# Fitting a minibinder to a rhodanese-like domain

Our target was a rhodanese-like domain-containing protein from the fungal order Taphrinales, or possibly just one domain of it.

The target sequence: MSAAKKNWYDSFPTPKSIPAQVSPEVLREMMLESAQDEDTAFVVVDVRRTDFTESAIPGAVNIPAQSFFLSLATLAKIFGDRTVIFHCQSSLGRGTRCAAWYDDYLEEHKLEGQSAILTGGIKAWREKFPDCLMKIPEEA

We began with a three-helix minibinder of 65 residues: MSIFEIIKELLERLNQQYAKYLSSKQAKIYKKFFKAIVDEVKDASEEEREIYLEGYEDQLKIFQQ

The two are predicted to dock like this:
């Protein structure tokens, strides 16, 4: 009856926030500016699961969208006041929803961090910066 | 193995595999992340542990080969 219509997010609240967008160009500049820093003021979160293959943005933390909501409190503690920049393949679904949940969490708990969406996801990043990619380990 | 132990071993392997490709500062964040998620899953209910398992399902197929 409803099994074919279940979405991965149906067990979780609908997020309210609309986080800011960060273009691939802006993220690239942030990476260049932080190249010599011991700590960065941002972290990239890649929420792909099945399609987390081939390549990723260097330094991205992979957190599957399907379990992301359960980790909000833990991630807010780890990421602190950093800007967290979320993406998936195109940032139209999974990445946007996770970014909105994180922003709602920060707002509800009056925390300092920031949430953002990488515009166009890994697809846009690969197109713009094909030489700035990290290889993902593959099945042998 | 329990669901917790399966997820713990997967996260430890992923941490080791990805550390080879990260700068030292990104590796610090990854290490904190993996450690924190292991502790979170340890304290989770069995229903919550199944959601974590679903999230890492594709990586588990690689691990179990």
């Amino acid at each position: 009856m409803s099994a074919a219509k279940k979405n991965w997010y149906d067990s979780f609240p609908t997020p309210k926030s609309i986080p800011a967008q960060v273009s691939p160009e802006v993220l690239r500049e942030m990476m260049l500016e932080s190249a010599q820093d011991e700590d960065t003021a941002f972290v990239v979160v890649d929420v792909r699961r099945t399609d987390f293959t081939e390549s990723a943005i260097p330094g991205a933390v992979n957190i599957p969208a399907q379990s992301f909501f359960l980790s909000l409190a833990t991630l807010a503690k780890i990421f602190g006041d950093r800007t967290v920049i979320f993406h998936c393949q195109s940032s139209l679904g999974r990445g946007t929803r996770c970014a909105a949940w994180y922003d709602d969490y920060l707002e509800e708990h009056k925390l300092e961090g920031q949430s953002a969406i990488l515009t166009g996801g890994i697809k846009a990043w690969r197109e713009k910066f094909p030489d700035c990619l990290m290889k993902i380990p593959e099945e042998a | 193995m329990s669901i917790f132990e399966i997820i713990k071993e997967l996260l430890e392997r992923l941490n080791q595999q990805y550390a080879k490709y990260l700068s030292s500062k990104q590796a610090k964040i990854y290490k904190k992340f993996f450690k924190a998620i292991v502790d979170e899953v340890k304290d989770a209910s069995e229903e919550e542990r199944e959601i974590y398992l679903e999230g890492y399902e594709d990586q588990l197929k690689i691990f179990q080969q």

The site combined helix and loop. Binder helix 2 lay along the target's loop from G59 to I63 and reached a helical surface around L75 and I78. Helix 3 met the target's R49, P64 and L70, while the end of helix 1 approached the target's tail near P137.

Please keep in mind that every structure and binding effect here was computed, not measured. We compared each mutant with the baseline, meaning the best design up to that point.

## 1. Y30->M

We started in binder helix 2 with Y30->M. The tyrosine rested on the target's A60 and V61 and hydrogen-bonded to the backbone of A60 and N62. Against the target, this made for an essentially unchanged binder in prediction, so we kept the baseline.

Methionine held only V61. Elsewhere, some contacts disappeared, while binder Y18 gained a hydrogen bond to target N62 and binder Q59 reached target P64, perhaps offsetting the losses.

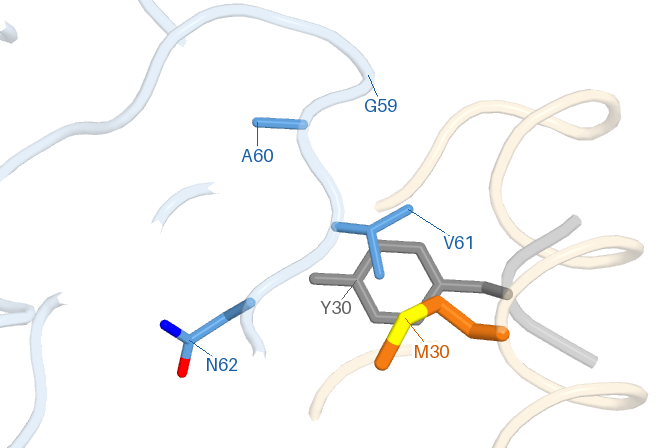
Y30->M, with the old side chain gray, the new one orange, and target G59, A60, V61 and N62 blue. Throughout, dashed lines are the polar contacts of just the one model drawn; the text goes by what most predictions agree on, which may be fewer bonds.

## 2. Y18->G

In helix 1, Y18->G removed a ring that lay against the target's F52 and P137. We checked it in silico, and it looked like a large binder upgrade. This mutant became the baseline.

Glycine made no lasting contact, but the binder shifted. Its Q26 now bonded to the target's A60 backbone, and its I29 and K32 met target V61 and I78, respectively, while its Y30 let go of target A60. Losing the bulky ring may have let helix 2 settle more favorably.

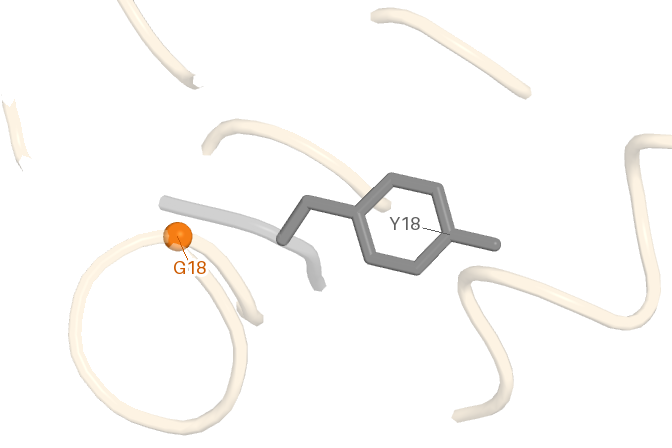
Y18->G, with no target residue near enough to be drawn.

## 3. Y30->V

Next came Y30->V. In this baseline, the tyrosine touched target V61 and hydrogen-bonded to the target's N62 backbone. Binding was evaluated, and the substitution was predicted to hurt it severely. We kept the tyrosine.

No reliable bound arrangement emerged. Valine is short, less suited to helices and unable to hydrogen-bond through its side chain, any of which could have mattered.

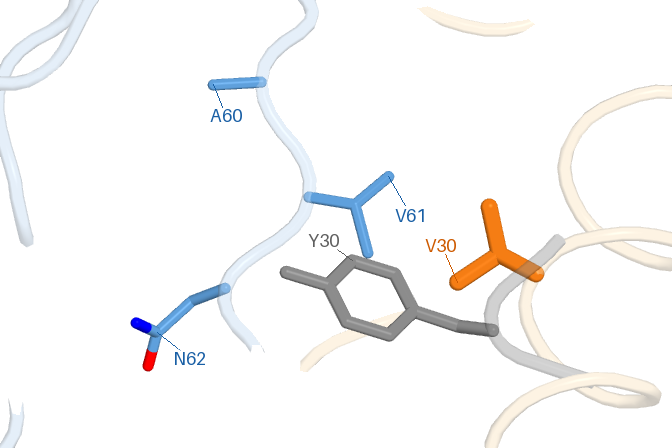
Y30->V beside target A60, V61 and N62.

## 4. Y30->M

We revisited Y30->M, now with G18 in the binder, replacing the ring that engaged target V61 and N62. Against the target, it made for a far worse predicted binder, and the baseline stood.

The mutant could not be placed with confidence. Notice that this same substitution had been neutral in the starting design. There, binder Y18 had picked up a bond to target N62, a possible backup that glycine's missing side chain could not supply.

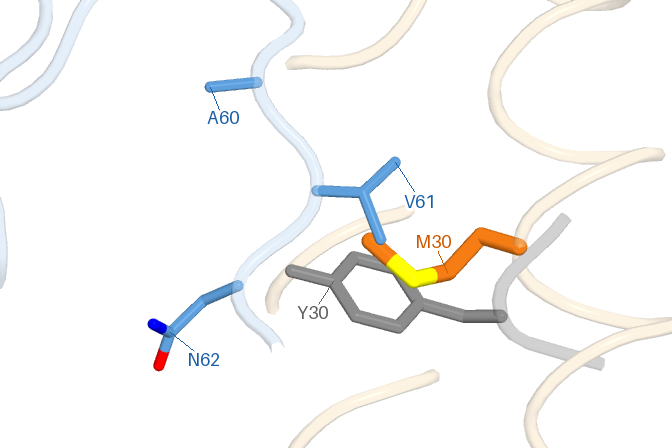
Y30->M beside target A60, V61 and N62.

## 5. F33->Y

Further along helix 2, F33->Y added a hydroxyl to a ring nestled among the target's I63, S71, T74, L75 and I78. Checked in silico, it looked like a major downgrade, so phenylalanine stayed.

We had no trustworthy pose to inspect. A hydroxyl needs both room and a hydrogen-bond partner, and this largely nonpolar pocket may have offered neither.

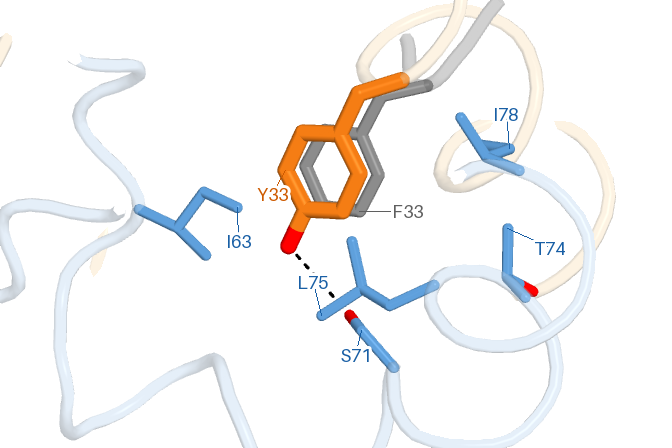
F33->Y among target I63, S71, T74, L75 and I78.

## 6. Q26->L, Y30->K and Q64->L

This mutant combined Q26->L and Y30->K in helix 2 with Q64->L in helix 3. Binder Q26 touched target G59 and bonded to the A60 backbone, binder Y30 engaged target V61 and N62, and binder Q64 leaned on target E139. When evaluated, the set badly hurt predicted binding, and we dropped it.

The binder's placement became uncertain. Earlier mutants made the loss of Y30 a suspect, but we could not separate the substitutions.

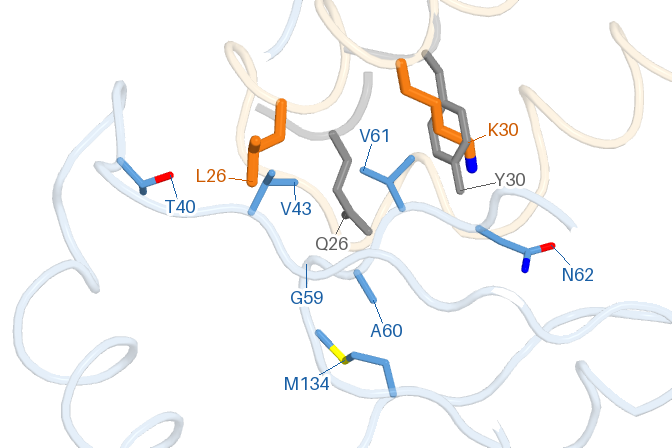
Q26->L and Y30->K near the target's G59 to N62 loop, T40, V43 and M134.

## 7. E47->N

In helix 3, E47->N removed the charge from a residue that only grazed target S11. Against the target, it made for a worse binder in the calculation, and we retained glutamate.

Asparagine found no steady partner, and the distant binder Q64 lost target E139. These small contact changes did not really explain the decline.

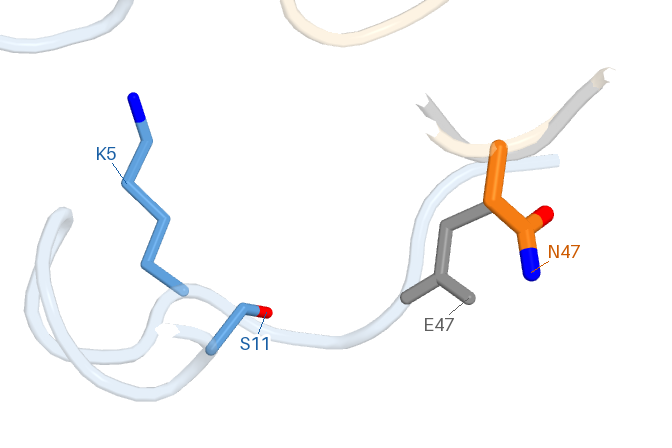
E47->N near target K5 and S11.

## 8. Q26->Y

Q26->Y put a ring early in helix 2, where glutamine met target G59 and bonded to the A60 backbone. Our in silico check suggested a downgrade, so the baseline held.

Tyrosine lay against target T40 and G59, and the binder moved. Its I29 traded target V61 for F79, and its Y30 lost the bond to target N62. The large ring may have pushed helix 2 out of position.

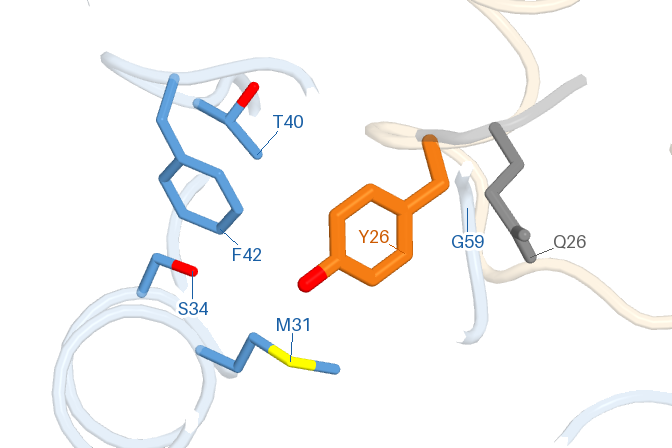
Q26->Y with target M31, S34, T40, F42 and G59.

## 9. Q59->N

Q59->N shortened a helix 3 side chain that hydrogen-bonded to the target's N62 backbone and rested on P64. Binding was evaluated by computation, and the substitution hurt it greatly. Glutamine stayed.

No convincing complex was found. Asparagine carries the same amide on a chain one carbon shorter, so insufficient reach was a plausible cause.

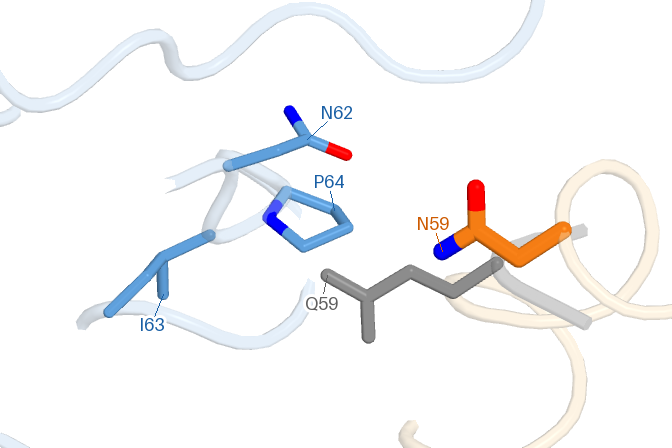
Q59->N beside target N62, I63 and P64.

## 10. F33->D

With F33->D, an acid replaced the helix 2 ring that contacted target I63, S71, T74, L75 and I78. Against the target, this made for a much poorer modelled binder, which we set aside.

The prediction gave no dependable pose. Aspartate would probably leave the pocket underfilled, and burying its charge would carry a cost for shedding water.

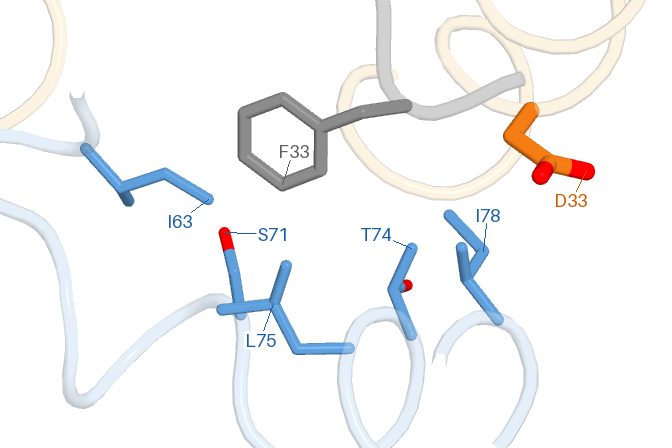
F33->D among target I63, S71, T74, L75 and I78.

## 11. Y21->I

In the binder loop after helix 1, Y21->I replaced a tyrosine lying on target P137. We checked it in silico, and it looked like a wash. The baseline was unchanged.

Isoleucine lay on the same proline, suggesting that this contact needed some nonpolar surface but not necessarily a ring.

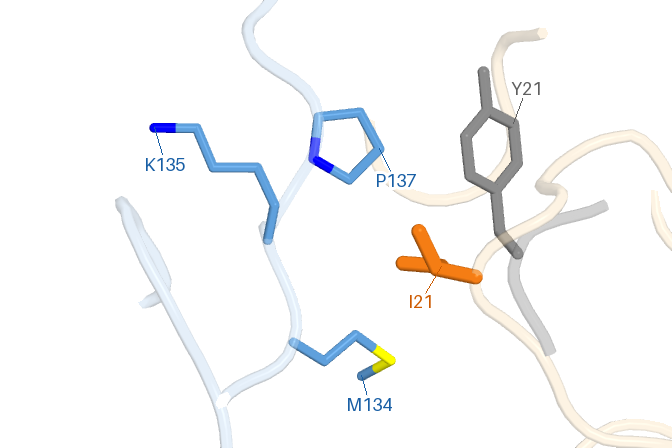
Y21->I near target M134, K135 and P137.

## 12. E48->A

E48->A trimmed a helix 3 glutamate that leaned against target L70. On evaluation, it sharply hurt predicted binding, so we kept glutamate.

The mutant had no credible placement. Glutamate's carbon chain can cover a leucine while its charge stays in water, and alanine may have been too short, although that contact hardly explained so large an effect.

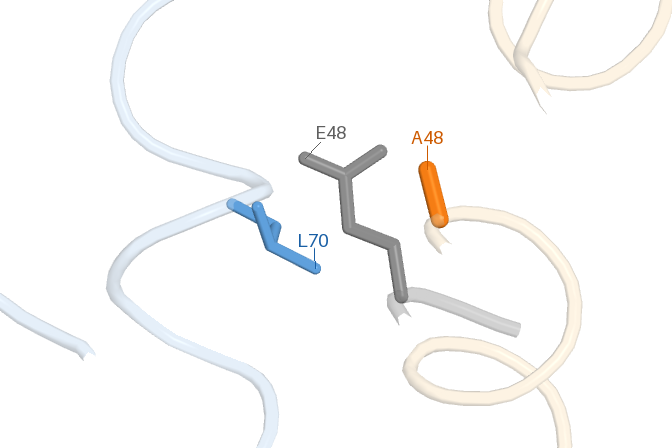
E48->A beside target L70.

## 13. Q59->M

Q59->M exchanged the helix 3 glutamine, with its bond to the target's N62 backbone and its contact with P64, for a nonpolar chain of similar length. Against the target, it made for a far worse binder by prediction, and we discarded it.

The pose was again unresolved. Taken with the asparagine mutant, this suggested that the position needed both length and an amide.

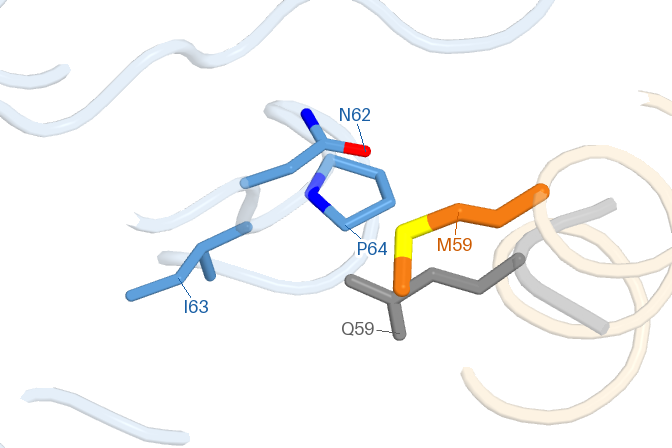
Q59->M beside target N62, I63 and P64.

## 14. Q26->L, A36->R and E40->V

Here helix 2 received Q26->L, A36->R and E40->V. The glutamine had engaged target G59 and A60, the alanine had brushed target T74, and the glutamate had hydrogen-bonded to target S71 and T74. Checked in silico, the combination looked like a steep downgrade, and we stayed with the baseline.

No firm pose emerged. Arginine might have crowded the target helix, or valine might have cost useful polar contacts, but neither was tested alone.

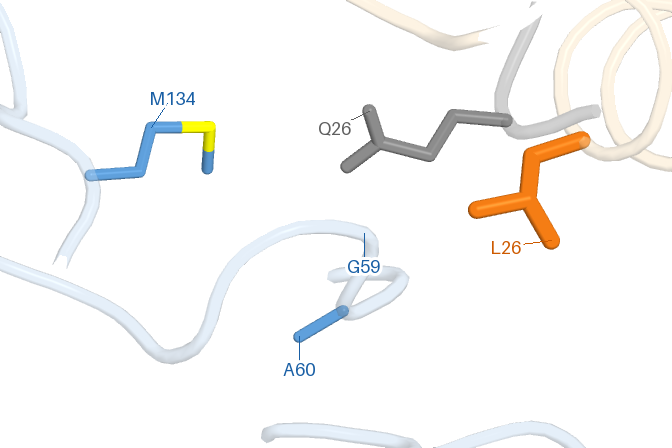
Q26->L near target G59, A60 and M134.

## 15. K25->R, Q26->L and G55->V

This mutant joined K25->R and Q26->L in helix 2 with G55->V in helix 3. The lysine had skimmed target E38 and T40, the glutamine had engaged target G59 and A60, and the glycine had scarcely reached target R49, P64 and S67. Binding was evaluated, and the set was predicted to help greatly. All three substitutions entered the baseline.

Arginine hydrogen-bonded to target T40, leucine covered target G59, A60 and V61, and valine fitted against target P64, Q66 and S67. Fuller packing and the new bond probably outweighed the lost contacts, though the credit belonged to the set. Recall that Q26->L had also appeared in two rejected combinations.

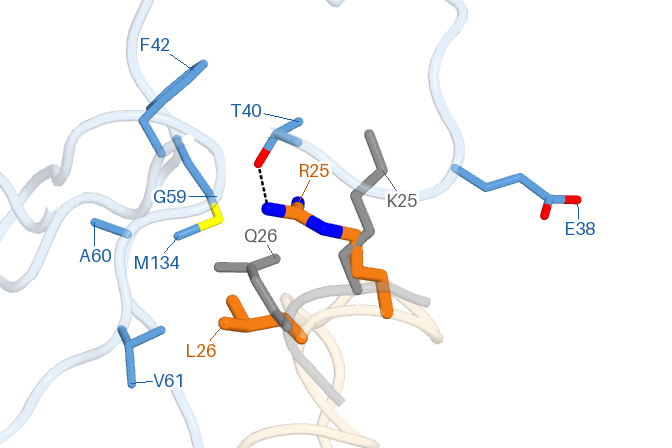
K25->R and Q26->L with target E38, T40, F42, G59, A60, V61 and M134.

## 16. E54->D

E54->D shortened a helix 3 acid that made only glancing contact with target R49. Against the target, it made for a roughly unchanged predicted binder, and we did not carry it forward.

Aspartate bonded to that arginine through its own backbone. The charge was conserved, which may be why so little changed.

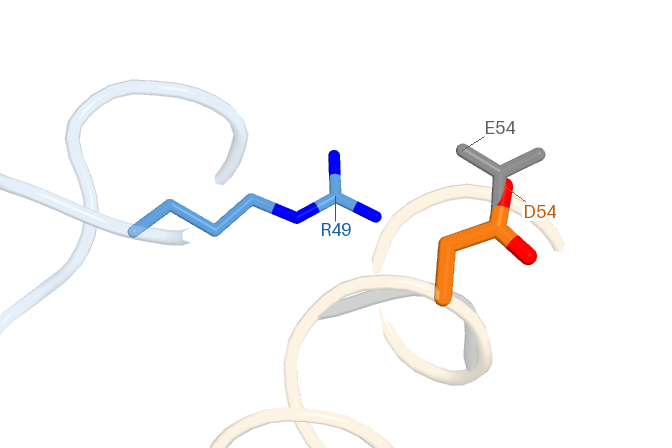
E54->D beside target R49.

## 17. Y21->F, Q59->N and K61->V

We then combined Y21->F in the loop with Q59->N and K61->V in helix 3. The tyrosine lay on target M134 and P137, the glutamine hydrogen-bonded to the backbone and side chain of target N62, and the lysine brushed target E139. In silico, this looked like a severe downgrade, so the baseline remained.

Phenylalanine had no stable contact, valine met target E139, and asparagine only grazed target N62 and P64. The lost hydrogen bonds were a likely cause, since Q59->N had also fared badly alone.

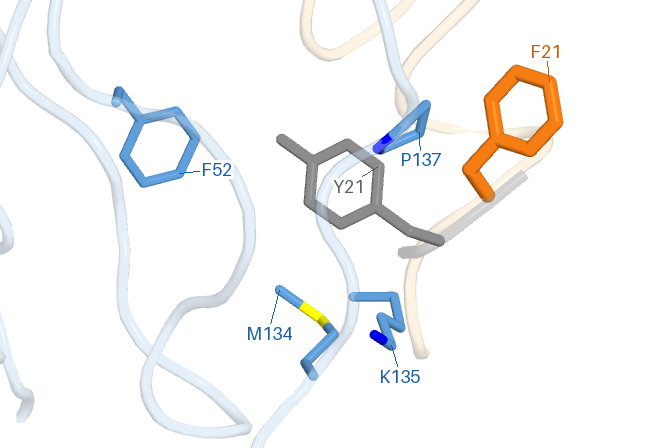
Y21->F near target F52, M134, K135 and P137.

## 18. F33->Y

We returned to F33->Y on the current baseline, where the ring still sat among target I63, S71, T74, L75 and I78. When binding was evaluated, the substitution hurt it heavily in the model. We kept phenylalanine.

Tyrosine retained only target I78. Binder L26 also lost target G59 and A60, and binder Y30 lost target V61. The pocket apparently could not accommodate the hydroxyl, and the disturbance seemed to spread along helix 2.

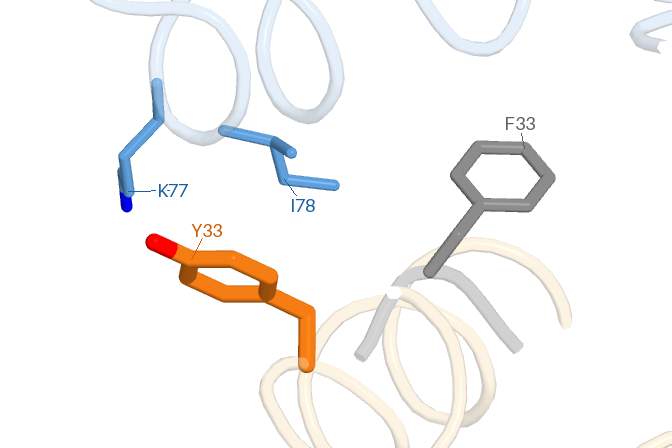
F33->Y near target K77 and I78.

## 19. L22->K

In the loop before helix 2, L22->K replaced a leucine with no consistent target contact. We checked it in silico, and it looked like an upgrade, so it joined the baseline.

Lysine lay against target E138 and bonded to it through its own backbone. Binder Y21 moved from target P137 to E138, and binder I37 reached target S71 as binder E40 lost its bond there. A positive charge plausibly suited the target's acidic tail, although no salt bridge appeared.

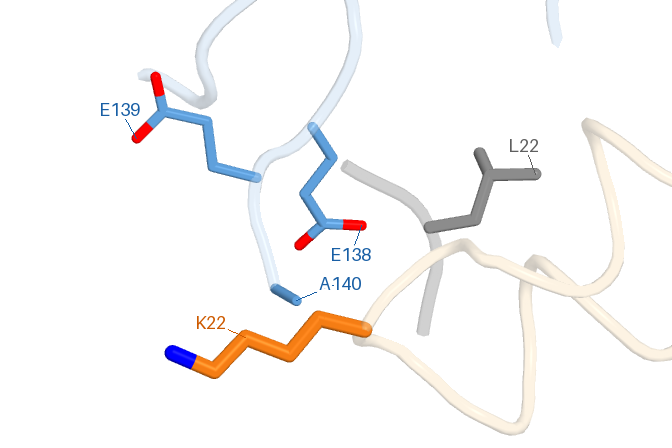
L22->K near target E138, E139 and A140.

## What this target wanted from a binder

Mutant 19 was the best design, carrying Y18->G, L22->K, K25->R, Q26->L and G55->V. Its predicted binding was far better than the starting design's, and its interface was modelled with confidence.

The final sequence: MSIFEIIKELLERLNQQGAKYKSSRLAKIYKKFFKAIVDEVKDASEEEREIYLEVYEDQLKIFQQ

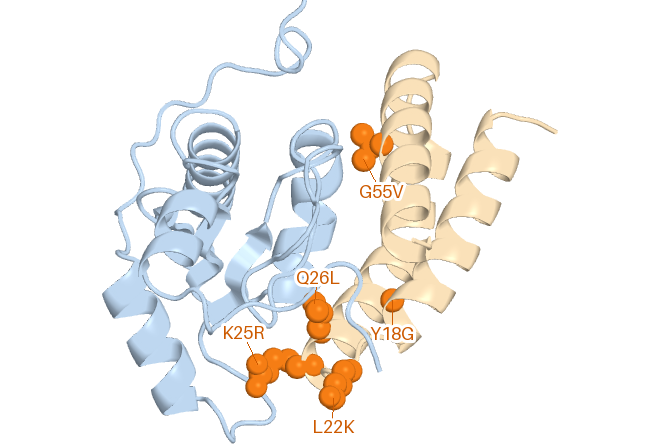
The final complex, with the target pale blue, the binder pale orange, and side chains that differ from the start as orange spheres.

So what should you take away? The predictions favored phenylalanine at binder position 33, in the pocket around target I63, L75 and I78. They also favored tyrosine at binder position 30 and glutamine at 59, both able to hydrogen-bond to the target's N62 backbone, and keeping the binder's glutamates at 47 and 48.

Around those anchors, they preferred glycine over tyrosine at binder position 18 and lysine at 22, beside the acidic tail. As a group, they favored arginine at 25 with nonpolar leucine at 26 and valine at 55, all set against target loops.

They argued against a hydroxyl or an acid at binder position 33, a shorter or nonpolar side chain at 59, a bulky tyrosine at 26, and replacing the binder's Y30 once its Y18 was gone.